# Nanobody design against a Dielma fastidiosa PRD domain protein

The target is a PRD domain protein (TIGR03582 family) from Dielma fastidiosa.

Target sequence: MKLKYLDTILNNSDVSAEVSEEIVRCMKQVDEKLKQLKIEFSDENAEMVFTNHLVALTKRILSKEFIPDLDDSLMEGVSLQAMQLSEELVKDLFESHGCEVNKSELFLVATHIQLYLENRKDGKNNE

Starting nanobody, numbered sequentially along the chain: DVQLVESGGGLVQPGGSLRLSCAASESFFFLFFNAWYRQGPGEQRELVAVILPRGQPTYADSVKGRFTISRDNAKNMVYLLMSNLRPEDTAVYYCNRIGNNPWGQGTQVTVSS

Predicted starting complex, target first:
Amino acid sequence: MKLKYLDTILNNSDVSAEVSEEIVRCMKQVDEKLKQLKIEFSDENAEMVFTNHLVALTKRILSKEFIPDLDDSLMEGVSLQAMQLSEELVKDLFESHGCEVNKSELFLVATHIQLYLENRKDGKNNE
Amino acid sequence: DVQLVESGGGLVQPGGSLRLSCAASESFFFLFFNAWYRQGPGEQRELVAVILPRGQPTYADSVKGRFTISRDNAKNMVYLLMSNLRPEDTAVYYCNRIGNNPWGQGTQVTVSS
């Protein structure tokens, strides 16, 4: 499902064919992690927005040019669960490219996971 | 491709207030986190506030208690209400998605007697 958004995202991007192929390989690996963690978006728009973020993160990993470090106070808006799932989801993406796991980048991924967790909870309450 | 447009800056006395606005024109605004940054003269750009899609705000220590970030998802707007302004709050203020979109022109805030 996430892989169908990649063509659109990459066609709007000024990346080389080699970089595009690496991004696709990375997104397939992340998609397998999503399945293992049982993270399944029911909202197609939320899934597309998250996929676009993961592509942006992958570009930053490939270029090794990360967001500036965020103060801990700025990262208080997500749950411990969202941060733990964020790390489990993307840790191998960092390490397979010779990067240390970046806490500020984990926080950005966690904001999308936090929204997923909140939406899943609301959906369960409607059954 | 996403453009976030800042406005509402101006000249204000110490202790005064301003409300900055950030306008977006995209269909899925309600799914994005948003942030305000500022850059003072000769300084690096610093993150001052973050707001999550459901409206959970966080702040840098330097602005806690004085600044309030908020959002209106129906209007695709993010706001920064700045109260009890100080000369050190003088900066160009930018609305951004923490490295996930290009920087806009910003809006100048000048706090001077």

All structures and binding outcomes here are computed, and none has been measured.

## Step 1: T58I

Note on T58I: predicted binding goes down. In CDR2, Thr58 hydrogen-bonds to the backbone of target Leu74 and rests against Leu74 and Glu76. Isoleucine has no hydroxyl and keeps only the Leu74 packing. Binder Gly99 gains a backbone bond to target Arg60, but the exposed target loop seems to need a polar partner at 58. The starting nanobody remains the parent sequence.

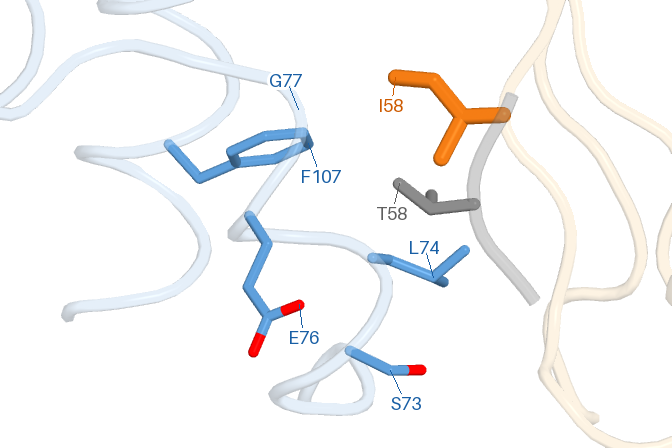
T58I near target Leu74 and Glu76, with the old side chain gray, the new one orange and target residues blue. In every panel, a dashed line is a polar contact in that particular model; some don't hold up in repeat predictions, and the text doesn't count them.

## Step 2: N100K

For the N100K variant, the predicted strength of binding shrinks sharply. Asn100 in CDR3 hydrogen-bonds to target His53 and Arg60, whereas the lysine variant has no reliable docking position. A long, positive side chain is probably a poor substitute for a compact amide beside an arginine. The swap is dropped.

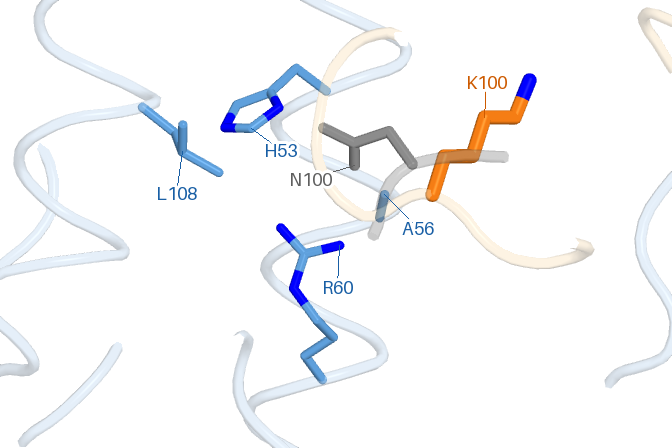
N100K beside target His53 and Arg60.

## Step 3: R54H

Predicted affinity class for R54H: severely compromised. Arg54 in CDR2 forms salt bridges with target Glu118 and Asp122 and a hydrogen bond with Asn119. With histidine, the complex cannot be modelled with confidence. The rigid ring may lack the right geometry to bond along this helix, and Arg54 stays.

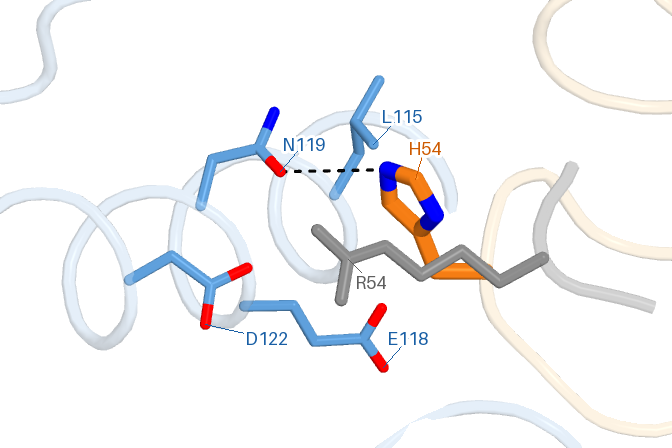
R54H near target Glu118, Asn119 and Asp122.

## Step 4: F28L and R54N

Note on F28L with R54N: predicted binding goes down steeply. In the parent sequence, Phe28 of CDR1 lies against target Asn45 and Met48, while Arg54 pairs with Glu118 and Asp122. The variant shrinks both side chains, removes the charge and yields no dependable pose. This step alone cannot divide the blame, and the pair is discarded.

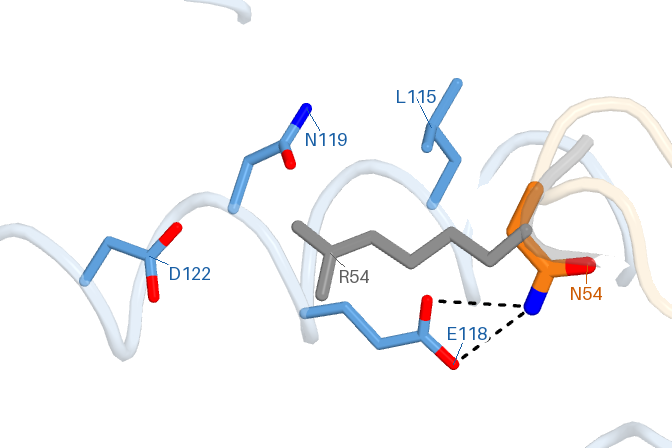
R54N near target Leu115, Glu118, Asn119 and Asp122.

## Step 5: F28Q and N100R

For the variant with F28Q and N100R, the predicted strength of binding shrinks greatly. Its placement on the target is uncertain. Glutamine removes the aromatic surface that meets target Asn45 and Met48, and arginine puts a positive charge where Asn100 bonds to target His53 and Arg60. Either could be harmful, and neither is kept.

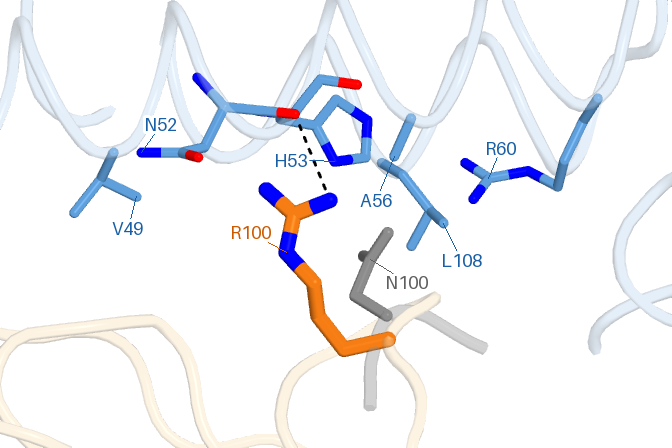
N100R near target Asn52, His53 and Arg60.

## Step 6: N100G

Predicted affinity class for N100G: badly compromised. Glycine has no side chain to bond with target His53 and Arg60, and no convincing complex emerges. Since glycine adds neither bulk nor charge, the asparagine itself appears to contribute, although a floppier CDR3 could also matter. The parent sequence stands.

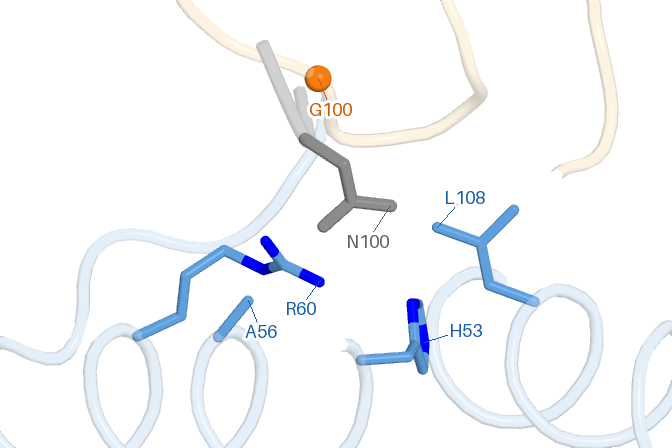
N100G laid onto the parent's pose, near target His53 and Arg60.

## Step 7: N100Y

Note on N100Y: predicted binding goes down. Tyrosine gives up the bonds to target His53 and Arg60 and only grazes Met48 and Val49. The nanobody shifts, so Phe28 leaves target Met48 and Leu31 leaves target Ala46 and Val49. Binder Asp61 gains bonds to target Asp71 and Ser73, but sits close to the like charge of Asp71. The ring seems too large for the original arrangement and is not adopted.

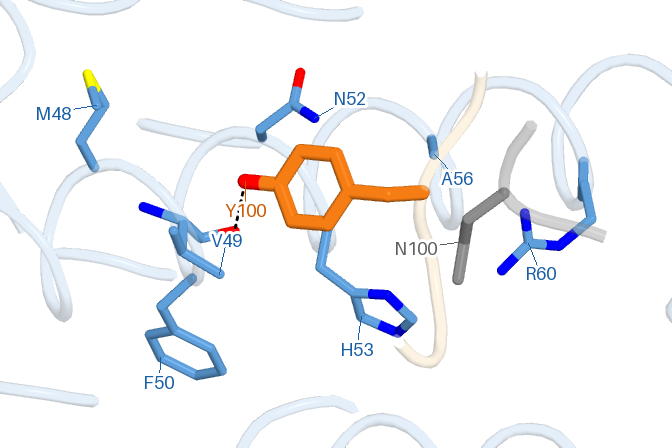
N100Y near target Met48, Val49, His53 and Arg60.

## Step 8: N100I

For the N100I variant, the predicted strength of binding shrinks drastically. Isoleucine is close to asparagine in size but cannot make its side-chain bonds to target His53 and Arg60, and the docking becomes unreliable. Together, the swaps here suggest a need for a small, neutral, polar group. Asn100 stays.

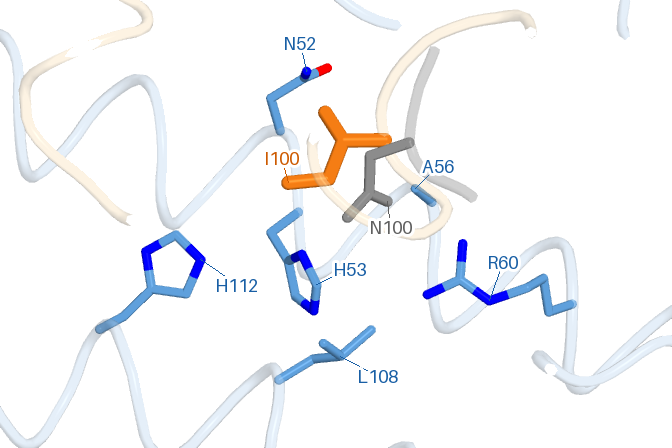
N100I beside target His53, Arg60 and Leu108.

## Step 9: G99E

Predicted affinity class for G99E: compromised. Gly99 in CDR3 only brushes target Arg60. Glutamate could in principle pair with that arginine, yet the variant has no trustworthy pose. The loop may need glycine's small size or backbone freedom, so the parent sequence is unchanged.

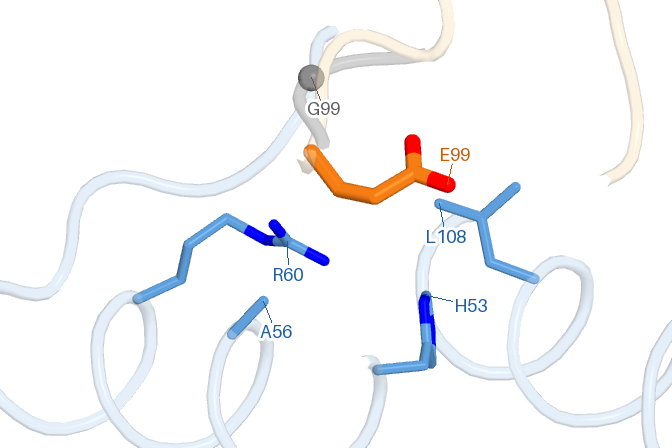
G99E laid onto the parent's pose, near target His53 and Arg60.

## Step 10: R54N

Note on R54N: predicted binding goes up. Asn54 gives up arginine's salt bridges and its bond to target Asn119, and instead hydrogen-bonds to Glu118 while nestling against Leu115 and Glu118. Elsewhere, binder Phe33 trades target Thr111 for His53, binder Pro53 meets Thr111, and binder Lys64 forms a salt bridge with target Glu76.

A short amide apparently suits this helix, and positive charge is dispensable. The result also points to F28L as the liability in step 4, alone or in combination. The R54N variant becomes the parent sequence.

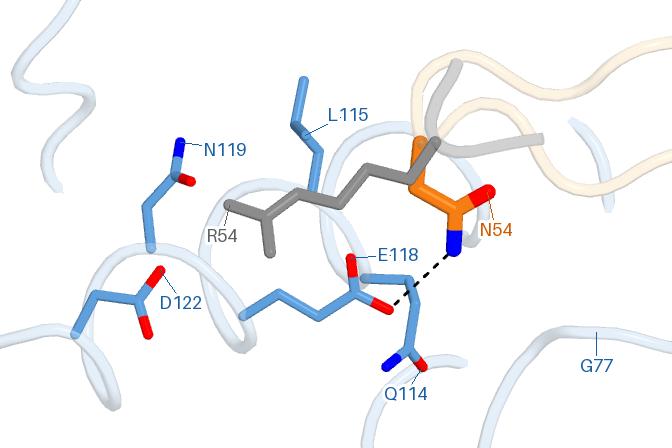
R54N near target Leu115, Glu118 and Asp122.

## Step 11: L31G

For the L31G variant, the predicted strength of binding shrinks sharply. Leu31 in CDR1 covers target Asn45 and Ala46, and without its side chain the nanobody has no well-defined position. Glycine probably both removes useful nonpolar packing and loosens the loop. Leu31 is retained.

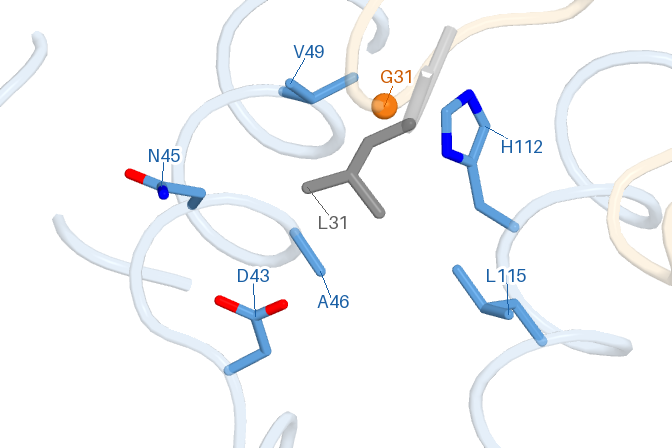
L31G laid onto the parent's pose, near target Asn45, Ala46 and Val49.

## Step 12: F30R and Q56T

Predicted affinity class for F30R with Q56T: heavily compromised. Position 30 in CDR1 has no consistent target contact with either side chain. In CDR2, Gln56 leans on target Gly77, which threonine scarcely reaches. Binder Asn100 loses its bond to target Arg60, and binder Phe33 moves from target His53 to Thr111. These changes do not show which swap is responsible, and the pair is dropped.

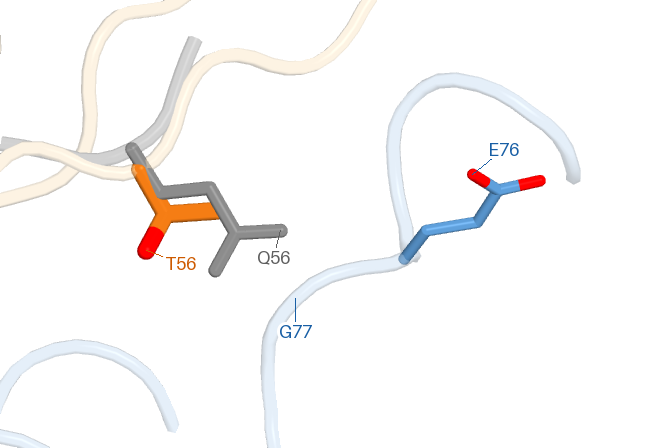
Q56T beside target Glu76 and Gly77.

## Step 13: Q56T and T58N

Note on Q56T with T58N: predicted binding goes up substantially. Where Thr58 bonds to the backbone of target Leu74, Asn58 bonds to the backbone of both Leu74 and Glu76 and still packs against them. Thr56 makes only light contact with target Gly77, and binder Lys64 loses its salt bridge to Glu76.

An amide can both donate and accept hydrogen bonds, which plausibly suits an exposed loop backbone. Neither swap is tested alone, however, so the gain belongs to the pair. Both enter the parent sequence.

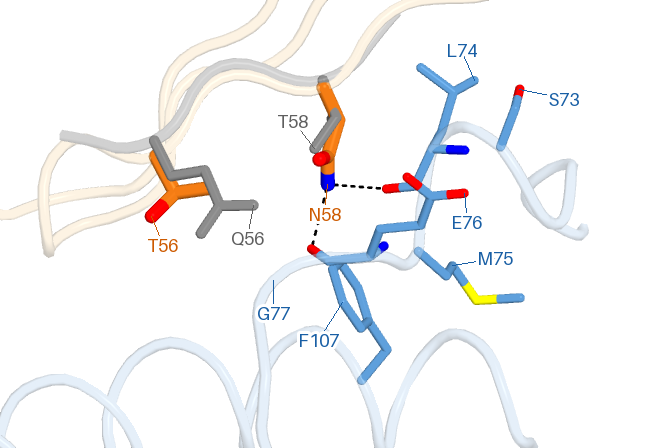
T58N and Q56T along target Leu74, Glu76 and Gly77.

## Step 14: F32M and Y59W

For the variant with F32M and Y59W, the predicted strength of binding shrinks greatly. Met32 in CDR1 still touches target Val49, and Trp59 in CDR2 keeps the backbone bond to target Ser73. The differences lie elsewhere: binder Phe33 exchanges target His53 and His112 for Phe107 and Thr111, binder Val50 meets target Leu74, and binder Asn100 loses its bond to His53. The pair may disturb how the nanobody sits, but neither swap can be singled out. Both are discarded.

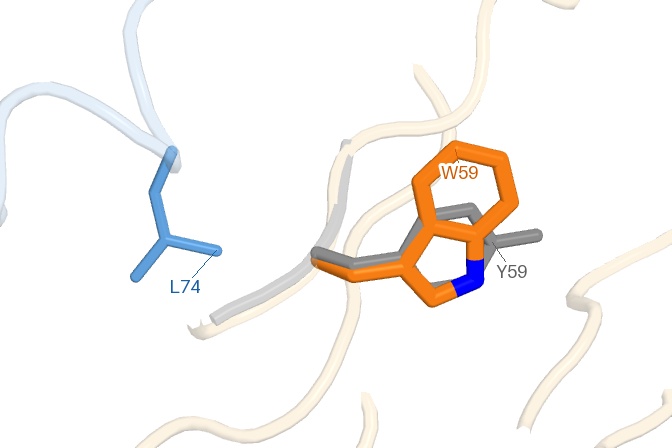
Y59W near target Leu74.

## Step 15: F30R

Predicted affinity class for F30R: severely compromised. Phe30 has no lasting contact with the target, yet the arginine variant cannot be docked reliably. Contacts do not explain this, though the ring may support the shape of CDR1. The result makes F30R the likelier cause of the loss in step 12. Phe30 stays.

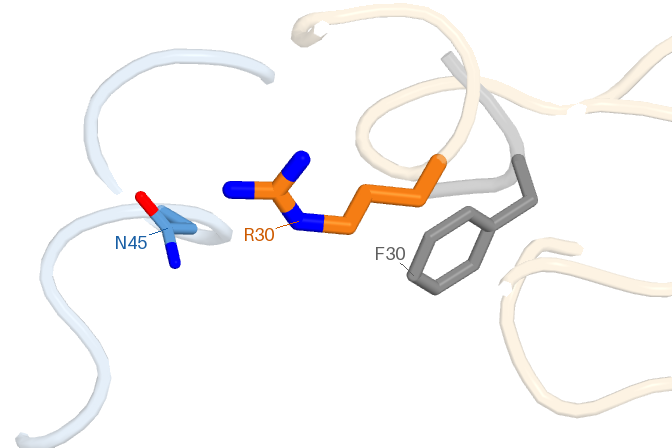
F30R laid onto the parent's pose, near target Asn45.

## Step 16: F33N

Note on F33N: predicted binding goes up. Phe33 in CDR1 presses against target His53, Leu108 and His112. The smaller asparagine gives up these contacts to pack against Thr111 and hydrogen-bond with it, while binder Phe28 gains target Val49. A polar partner for the threonine seems more useful here than aromatic bulk. F33N joins the parent sequence.

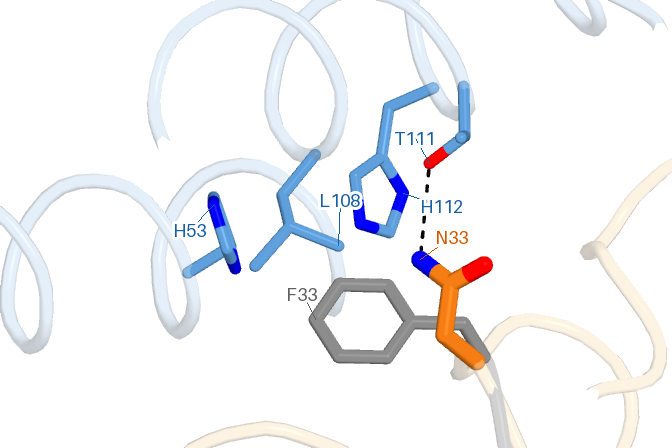
F33N among target His53, Leu108, Thr111 and His112.

## Step 17: L52F

For the L52F variant, the predicted strength of binding shrinks. Leu52 in CDR2 fits against target Gly77, Phe107 and Thr111, and phenylalanine loses Gly77. Binder Phe32 and Pro53 pick up target Asn52 and His112, respectively, but binder Phe28 comes away from target Met48 and Val49. The larger ring may tilt the nanobody at the expense of CDR1 packing. Leu52 is kept.

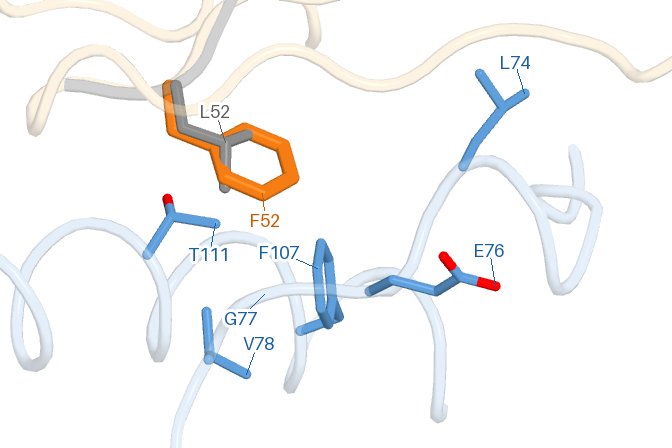
L52F near target Gly77, Phe107 and Thr111.

## Step 18: N58A

Predicted affinity class for N58A: badly compromised. Alanine cannot reproduce the bonds from Asn58 to the backbone of target Leu74 and Glu76, and the pose becomes uncertain. As in step 1, a nonpolar side chain fares worse, suggesting that hydrogen bonds anchor CDR2 here. Asn58 remains.

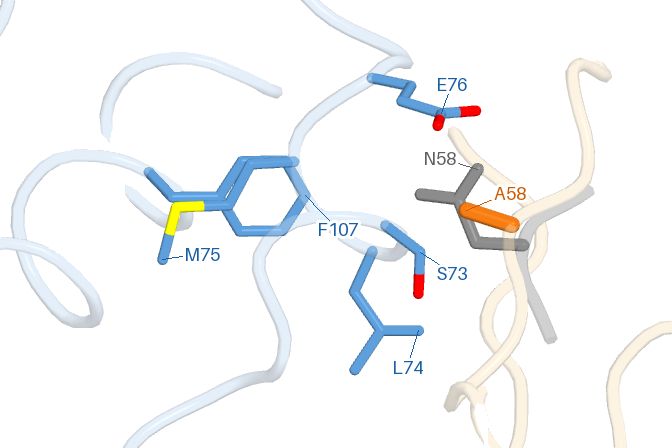
N58A beside target Leu74, Met75 and Glu76.

## Step 19: N33P

Note on N33P: predicted binding goes down. Proline loses the hydrogen bond to target Thr111 and merely skims Leu108, Thr111 and His112, although binder Phe32 gains target Asn52. Small size alone appears insufficient at 33, and proline may also constrain the backbone. The swap is not carried forward.

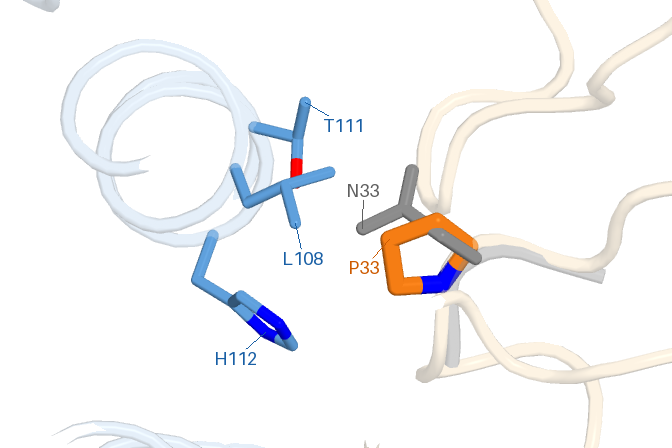
N33P near target Leu108, Thr111 and His112.

## The resulting design

The best design comes from step 16 and carries F33N, R54N, Q56T and T58N. It is predicted to bind far better than the starting nanobody, with a confidently modelled interface.

Final sequence: DVQLVESGGGLVQPGGSLRLSCAASESFFFLFNNAWYRQGPGEQRELVAVILPNGTPNYADSVKGRFTISRDNAKNMVYLLMSNLRPEDTAVYYCNRIGNNPWGQGTQVTVSS

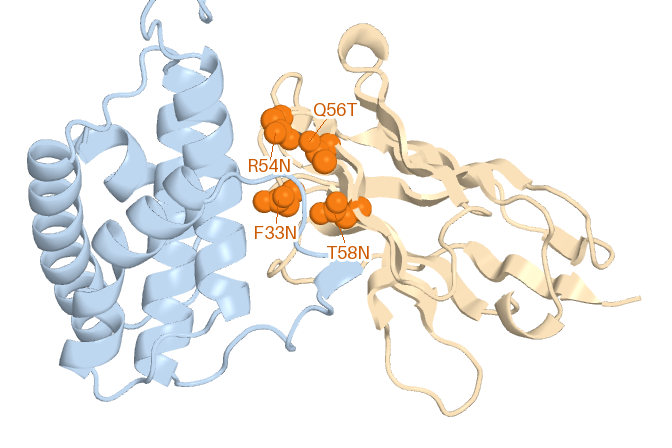
The final complex, with the target pale blue, the binder pale orange and side chains that differ from the start as orange spheres.

## What this target wants

The predictions favor short, neutral amides at the binder's polar contact points. Asn33 bonds to target Thr111, Asn54 to Glu118, and Asn58 to the backbone of Leu74 and Glu76. Thr56, beside target Gly77, is supported only in combination with Asn58. Asn100 is also worth keeping: every replacement lowers predicted binding, even though it is not among the final model's main contacts.

Around these, the models favor nonpolar packing. Binder Phe28, Leu31 and Phe32 cover the target helix from Asn45 to Val49, and Leu52 fits against target Gly77, Phe107 and Thr111. Binder Leu47, Pro53 and Ile98 meet target Leu74, Leu115 and Leu108, respectively, though none is varied here. The backbone of binder Tyr59 bonds to target Ser73.

The predictions argue against nonpolar residues at binder position 58, histidine at 54, proline at 33, a larger ring at 52, and glycine at 31. They also favor keeping Phe30 and Gly99, whose replacement is costly despite little or no direct contact with the target.